A loop proline sat at the heart of the site on this target, a DUF861 domain-containing protein from Acidithiobacillus. The binder was an antibody Fv, with its heavy chain (HC) and light chain (LC) each numbered sequentially. All structures and binding changes were computed predictions, not measurements.

Target: MTMEYISGAQRATLQSMGLPNDNGFMKDFLGSNDKSTPLTCGFFRMEKGDPLTYKYGFDEMKLVVEGEVIVTDESGQSRKGIPGDIFYFSSGSEITFSSASCATIFYCALREMISSV

Starting design: VH: DVQLQESGPSLVKPSQTLSLTCSVTGDSVTSSLWSWIRKFPGNRLEYMGYVATYGYIAYNPSLKSRISITRDTSKNQYYLDLNSVTTEDTATYYCANEKKGYWGQGTLVTVSA VL: DIVLTQSPATLSVTPGNSVSLSCRASQSIGSYFHWYQQKSHESPRLLIKAASESLSGIPSRFSGSGSGTDFTLSINSVETEDFGMYFCQQYYNNLPTFGGGTKLEIK

The two are predicted to dock like this:
């Protein structure tokens, strides 16, 4: 029944996603460790580069905390996210992310934590 | 010592699904970019797709309707499924982490009636 | 789509001579570019990374240069073990692509 706390998580070193030009970084920071109702949060960093397309197998919210991101859904709707903006993606969504500069984004997702070792 | 080993059928009939397994030892399939690349007769290479850290997947657009790349972290393996094959899919198939310079030895798959 | 065009398609050389292989990109890709070597019956081998970075275990007679759209692989004093296929690869966008290859063969 105690809270968990990570100081300075926004500025922590994130791990490379291993992409060909290395423009995506992320790290899960805290999770419920509850397999029936898993909840995980972390940060995603995107540098300028080719867009990333992701098919969600879970629900996720993203909050832009730094920079700018262009988010395009499979209907073709596109939004520019700036700090303070929130996105919600439901399971089954196919979403494309890009940035003309860079972005740092907090996420909260209905999934178990992933080790990228 | 990182080793990659392709396994699967060497002969597949047209319209069937080509399914290959890459077994990885000495590194984790969750830790970097793990790809499928094929070499056609005539020595042309084609990058088919990859799975990266945190499960991000990208496919060659010319294959997107037919290709699936998946992984099993408990077995440290990743997989290629290519649906609806034709004789034009005859090639040597490699699994690779080409960023780190690791390649399997390749497996020739022939698509023939 | 980023297209890589390799030239020449075939290059015949007497061992001991030096050669250069060309690869051109259809758009600027900075130095997001690799050279691979593939000998008969072998898997491809990373030869030069990031257009010009040398690699442990690769003979020093191999060197790469260029950025943007024009890239060159140089082989000083070709040895008999160097014959085979050479491929360029871009990794600028989210899906890498290969050039069509240059076959290096004995003259």
């Amino acid at each position: 029944m105690t809270m968990e706390y990570i100081s300075g998580a926004q500025r922590a070193t994130l791990q490379s996603m291993g992409l060909p030009n290395d423009n995506g970084f992320m790290k899960d920071f805290l999770g419920s460790n509850d397999k029936s109702t898993p909840l995980t949060c972390g940060f995603f960093r995107m540098e300028k580069g080719d867009p990333l397309t992701y098919k969600y197998g879970f629900d996720e919210m993203k909050l832009v905390v730094e920079g700018e991101v262009i988010v395009t859904d499979e209907s073709g709707q596109s939004r520019k996210g700036i700090p303070g903006d929130i996105f919600y993606f439901s399971s089954g969504s196919e979403i494309t992310f890009s940035s003309a500069s860079c972005a740092t984004i907090f996420y909260c997702a209905l999934r178990e934590m992933i080790s990228s070792v | 010592d990182v080793q990659l080993q392709e396994s699967g059928p060497s002969l597949v009939k047209p319209s069937q699904t080509l399914s290959l397994t890459c077994s990885v030892t000495g590194d984790s399939v969750t830790s970097s970019l793990w790809s499928w690349i094929r070499k056609f007769p005539g020595n042309r290479l084609e990058y088919m797709g990859y799975v990266a850290t945190y499960g991000y997947i990208a496919y060659n657009p010319s294959l997107k309707s037919r290709i699936s790349i998946t992984r099993d972290t408990s077995k440290n393996q990743y997989y290629l499924d290519l649906n609806s094959v034709t004789t034009e899919d005859t090639a040597t198939y490699y699994c690779a982490n080409e960023k780190k310079g690791y390649w399997g030895q390749g497996t020739l798959v022939t698509v023939s009636a | 789509d980023i297209v890589l065009t390799q030239s020449p398609a075939t290059l015949s050389v007497t061992p001991g001579n030096s050669v250069s292989l060309s690869c051109r990109a259809s758009q600027s890709i900075g130095s997001y570019f690799h050279w691979y070597q593939q000998k008969s019956h072998e898997s491809p081998r990373l030869l030069i990374k990031a257009a010009s970075e040398s690699l442990s275990g690769i003979p020093s007679r191999f060197s790469g240069s260029g950025s943007g759209t024009d890239f060159t692989l140089s082989i000083n004093s070709v040895e008999t073990e160097d014959f085979g296929m050479y491929f360029c690869q871009q990794y600028y966008n989210n899906l890498p692509t290969f050039g069509g290859g240059t076959k290096l063969e004995i003259k």

That proline, Pro20, lay against HC Leu33, HC Tyr50, LC Tyr91 and LC Pro96. HC Tyr54 and HC Tyr56 flanked Met17, while the LC reached Asn21, Asp50 and Leu52. Residues without HC or LC belong to the target.

## Variant 1: HC 33, LC 93

Mutating HC leucine 33 to arginine and LC asparagine 93 to methionine made predicted binding far worse. HC Leu33 had rested on Gly18, Leu19 and Pro20, and LC Asn93 on Asp50. No reliable pose emerged, though a charge plausibly suited that nonpolar stretch poorly. The starting design remained the running best.

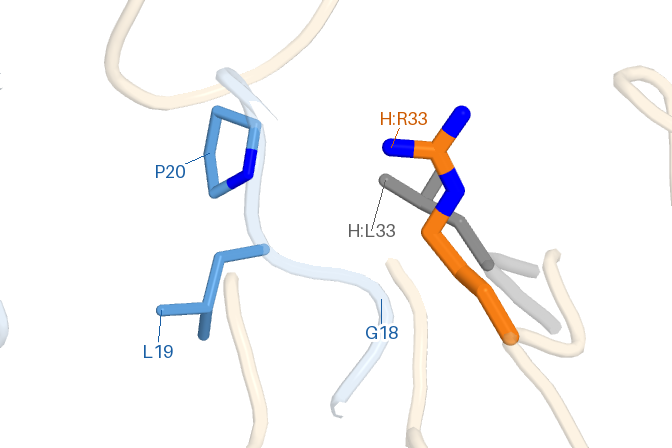
HC leucine 33 to arginine by target Gly18, Leu19 and Pro20, with the old side chain gray, the new orange and target residues blue. Here and below, any dashes link polar atoms that lie close in one sampled model; only those that persist from model to model count as bonds in the text.

## Variant 2: HC 33, LC 93

With HC leucine 33 to tyrosine and LC asparagine 93 to glycine, the Fv was predicted to bind better. HC Tyr33 lay against Leu19 and Pro20 and formed a backbone-to-backbone hydrogen bond with Gly18. Aromatic faces stack well on proline, which may have helped. LC Gly93 gave up Asp50 and only grazed the target. The pose shifted, drawing HC Tyr56 off Met17 and Leu52. Both mutations were carried forward.

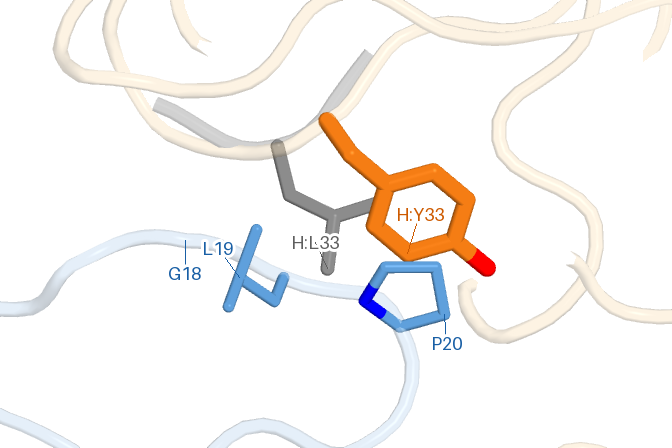
HC leucine 33 to tyrosine beside target Gly18, Leu19 and Pro20.

## Variant 3: HC 56, LC 96

HC tyrosine 56 to tryptophan, paired with LC proline 96 to tryptophan, was predicted to bind worse. HC Trp56 reached Met17, Met26 and Phe44 but lost the tyrosine's Leu19 contact and hydrogen bond to the Lys55 backbone. LC Trp96 still met Pro20. The added bulk probably forced the accompanying shift in pose, which cost contacts elsewhere. Neither mutation was kept.

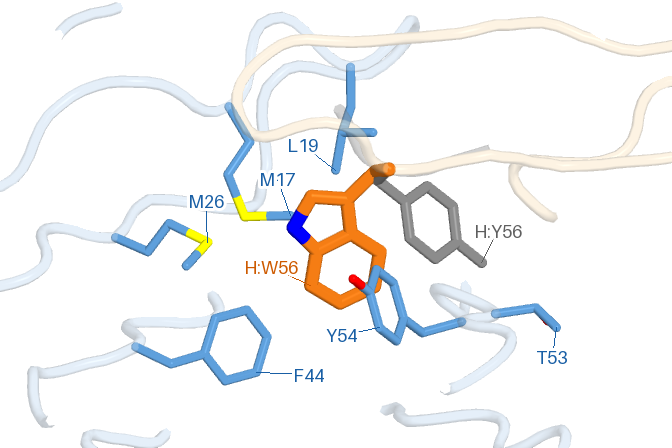
HC tyrosine 56 to tryptophan among target Met17, Leu19, Met26, Phe44, Thr53 and Tyr54, with the old binder laid onto the new pose.

## Variant 4: HC 53, HC 54

Predicted binding improved with HC threonine 53 to arginine and HC tyrosine 54 to phenylalanine. Where the threonine had only brushed the loop, HC Arg53 lay along Met17 and Gly18 and hydrogen-bonded to the Ser16 and Met17 backbones. HC Phe54 lost the tyrosine's hydrogen bonds but stayed against Gln15, Met17, Met26 and Ile114, a largely nonpolar patch suited to a plain ring. As the pose shifted, HC Tyr56 regained Met17 and Leu52. This became the running best.

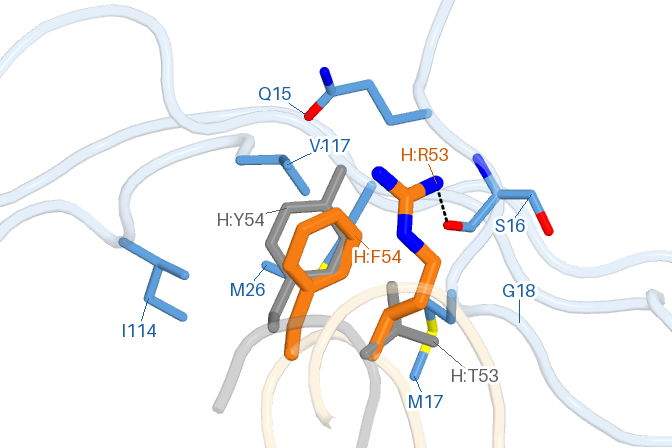
HC tyrosine 54 to phenylalanine and HC threonine 53 to arginine near target Gln15, Ser16, Met17, Met26 and Ile114.

## Variant 5: HC 98, LC 94

A variant carrying HC glutamate 98 to threonine and LC asparagine 94 to glutamine was predicted to bind better. LC Asn94 had leaned on Leu52. The glutamine made a main-chain hydrogen bond to Asp50 and, perhaps through its longer reach, bonded to the Thr53 backbone. HC 98 had no lasting target contact in either form, so its share was unclear. Both mutations stayed.

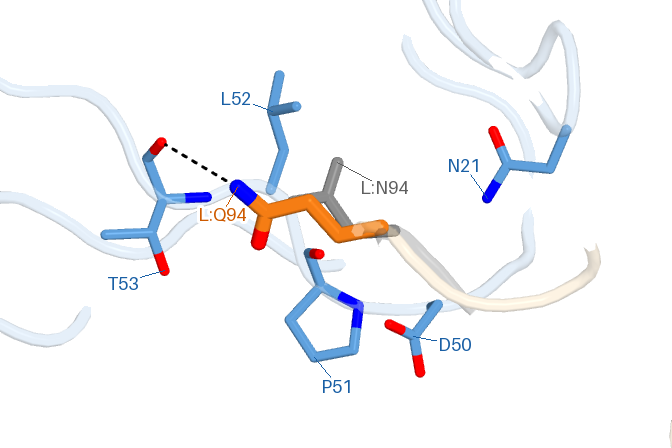
LC asparagine 94 to glutamine beside target Asp50, Leu52 and Thr53.

## Variant 6: HC 33, LC 94

HC tyrosine 33 to lysine and LC glutamine 94 to isoleucine gave far worse predicted binding. No pose could be trusted. The pair put a charge where a ring had covered Leu19 and Pro20 and removed the amide that could bond to Thr53. Either might have been responsible, and both were discarded.

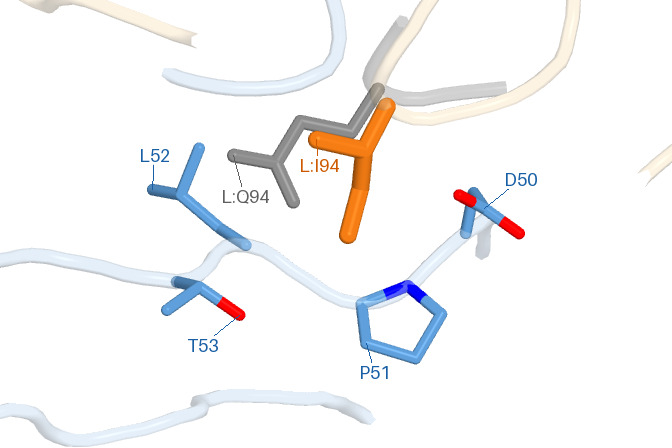
LC glutamine 94 to isoleucine near target Asp50, Leu52 and Thr53, with the variant laid onto the earlier design's pose.

## Variant 7: HC 56, LC 92

After HC tyrosine 56 to phenylalanine and LC tyrosine 92 to phenylalanine, the Fv was predicted to bind worse. HC Phe56 kept most neighbors but lost Thr53, including the hydrogen bond to its backbone, suggesting that the hydroxyl mattered. LC Phe92 retained its main-chain bond to Asn21 and also met Asp50. The running best stood.

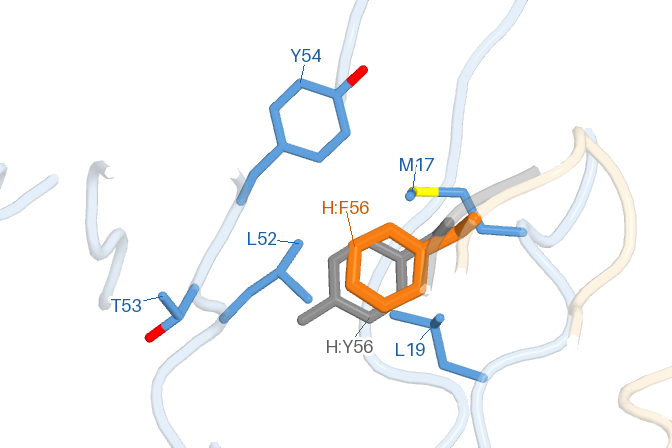
HC tyrosine 56 to phenylalanine among target Met17, Leu19, Leu52, Thr53 and Tyr54.

## Variant 8: HC 33, LC 93

The combination of HC tyrosine 33 to tryptophan and LC glycine 93 to leucine was predicted to bind far worse. It yielded no dependable pose. Tryptophan may have been too broad for the space over Leu19 and Pro20, or leucine may have crowded a loop that had just skimmed Pro20, Asn21 and Asp50. Both were dropped.

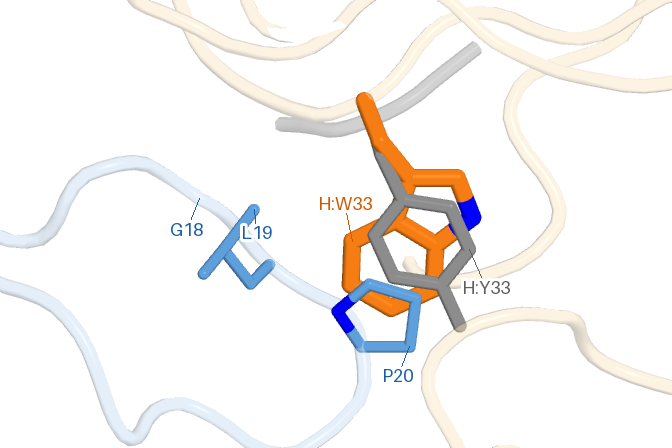
HC tyrosine 33 to tryptophan beside target Gly18, Leu19 and Pro20.

## Variant 9: LC 91, LC 92

Predicted binding was worse with LC tyrosine 91 to phenylalanine and LC tyrosine 92 to phenylalanine. LC 91 still rested on Pro20, and LC 92 still bonded to Asn21 through its backbone. These unchanged contacts did not explain the loss. The tyrosines stayed.

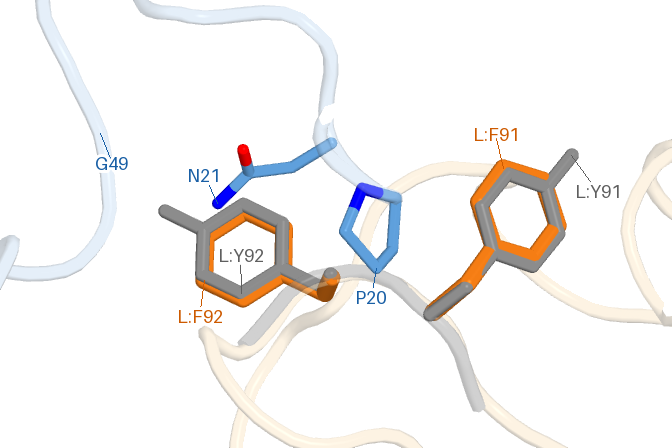
LC tyrosines 91 and 92 to phenylalanine near target Pro20, Asn21 and Gly49.

## Variant 10: HC 33, LC 91

HC tyrosine 33 to leucine, together with LC tyrosine 91 to tryptophan, was predicted to bind far worse. The leucine still covered Leu19 and Pro20, but the backbone bond to Gly18 disappeared. LC Trp91 kept Pro20 and added a backbone bond with Asn21. Losing the HC ring may have outweighed that gain, though the contacts hardly accounted for so large a drop. The pair was set aside.

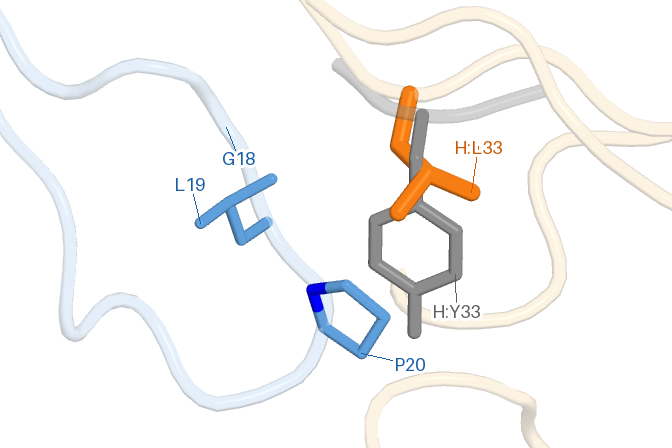
HC tyrosine 33 to leucine beside target Gly18, Leu19 and Pro20.

## Variant 11: HC 33, LC 94

Changing HC tyrosine 33 to valine and LC glutamine 94 to serine led to worse predicted binding. HC Val33 touched only Pro20, losing Leu19 and the Gly18 bond. LC Ser94 kept the main-chain bond to Asp50 but no longer reached Thr53. Both side chains were probably too short, and a new salt bridge from HC Lys99 to Asp22 evidently did not compensate. Neither was retained.

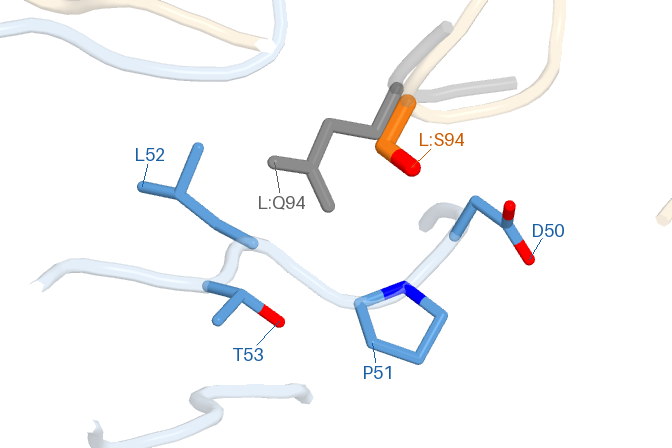
LC glutamine 94 to serine beside target Asp50, Leu52 and Thr53.

## Variant 12: LC 32, LC 91

With LC tyrosine 32 to phenylalanine and LC tyrosine 91 to phenylalanine, the design was predicted to bind worse. The rings still met Asn21 and Pro20, respectively, so the contacts offered no explanation. The running best was unchanged.

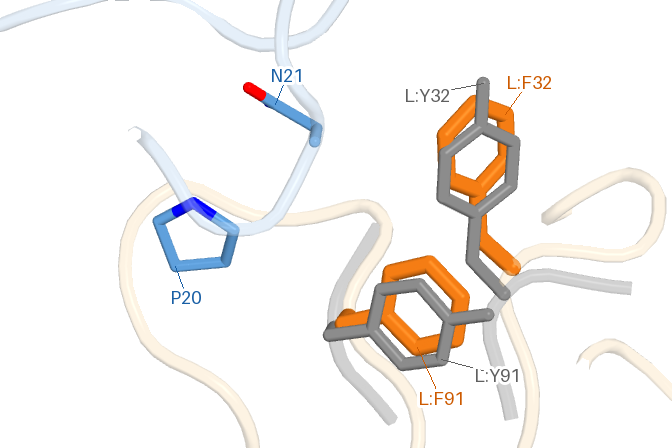
LC tyrosines 91 and 32 to phenylalanine beside target Pro20 and Asn21.

## Variant 13: HC 52, LC 96

HC alanine 52 to serine and LC proline 96 to alanine made predicted binding far worse. No credible pose was found. The serine put a hydroxyl where alanine had grazed Met17, Gly18 and Leu19. Replacing LC Pro96 removed a ring that had pressed on Pro20 and may have stiffened its own loop. Neither went forward.

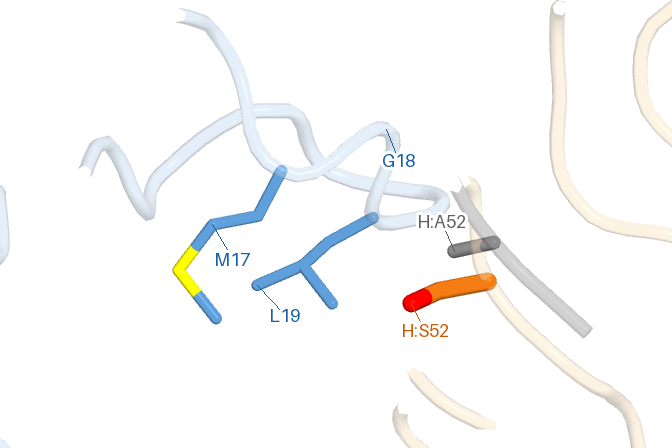
HC alanine 52 to serine near target Met17, Gly18 and Leu19.

## Variant 14: HC 32, HC 58

The variant with HC serine 32 to aspartate and HC alanine 58 to tyrosine was predicted to bind better. HC 32 only skimmed Gly18, before and after. HC Tyr58 settled against Thr53, where alanine had made no steady contact. That added surface was a plausible source of the gain, although the aspartate could have contributed. Both entered the running best.

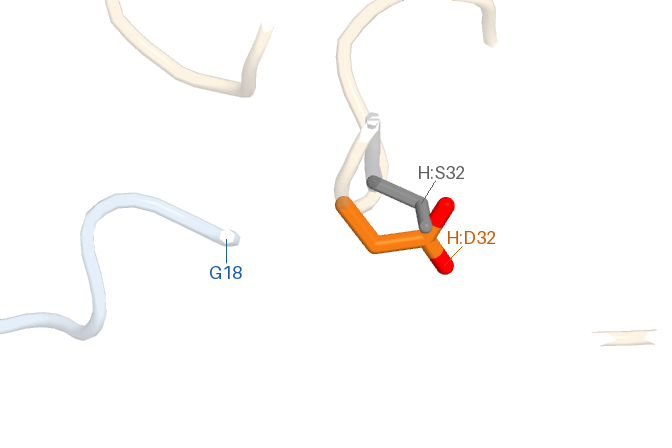
HC serine 32 to aspartate near target Gly18.

## Variant 15: HC 33, HC 53

Far worse binding was predicted for HC tyrosine 33 to glutamine with HC arginine 53 to valine. HC Gln33 bonded to the Gly18 backbone but left Leu19 and Pro20. HC Val53 preserved the arginine's packing and backbone bond at Met17, making the lost ring the likelier cause. Both were rejected.

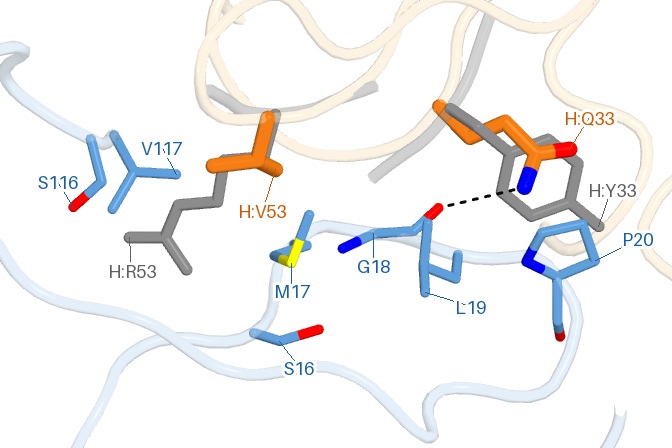
HC arginine 53 to valine and HC tyrosine 33 to glutamine along target Met17, Gly18, Leu19 and Pro20.

## What the predictions favored

Variant 14 was the overall best, with a confidently modelled interface, and was predicted to bind far better than the start. It carried HC Asp32, Tyr33, Arg53, Phe54, Tyr58 and Thr98, and LC Gly93 and Gln94.

Final design: VH: DVQLQESGPSLVKPSQTLSLTCSVTGDSVTSDYWSWIRKFPGNRLEYMGYVARFGYIYYNPSLKSRISITRDTSKNQYYLDLNSVTTEDTATYYCANTKKGYWGQGTLVTVSA VL: DIVLTQSPATLSVTPGNSVSLSCRASQSIGSYFHWYQQKSHESPRLLIKAASESLSGIPSRFSGSGSGTDFTLSINSVETEDFGMYFCQQYYGQLPTFGGGTKLEIK

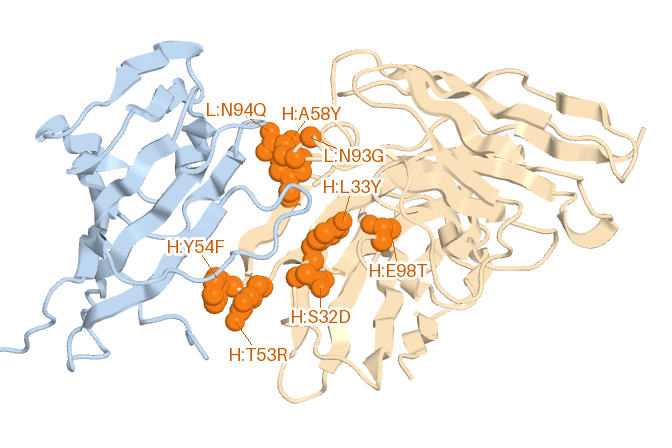
The final complex, with the target pale blue, the binder pale orange and side chains differing from the start as orange spheres.

Because mutations came in pairs, individual preferences remained inferences. The predictions favored rings around Pro20, from HC Tyr33, HC Tyr50, LC Tyr91 and LC Pro96. At Met17 they favored a nonpolar ring at HC 54 and a backbone bond from HC 53. Around Thr53 they favored side chains long enough to pack or hydrogen-bond: HC Tyr56, HC Tyr58 and LC Gln94.

Every variant that gave up HC Tyr33 fared worse, whether for a charged, polar, aliphatic or larger residue. The predictions also argued against bulk at LC 93, shortening LC 94, replacing LC Pro96, and removing the hydroxyls of HC Tyr56 or the LC tyrosines near Pro20 and Asn21.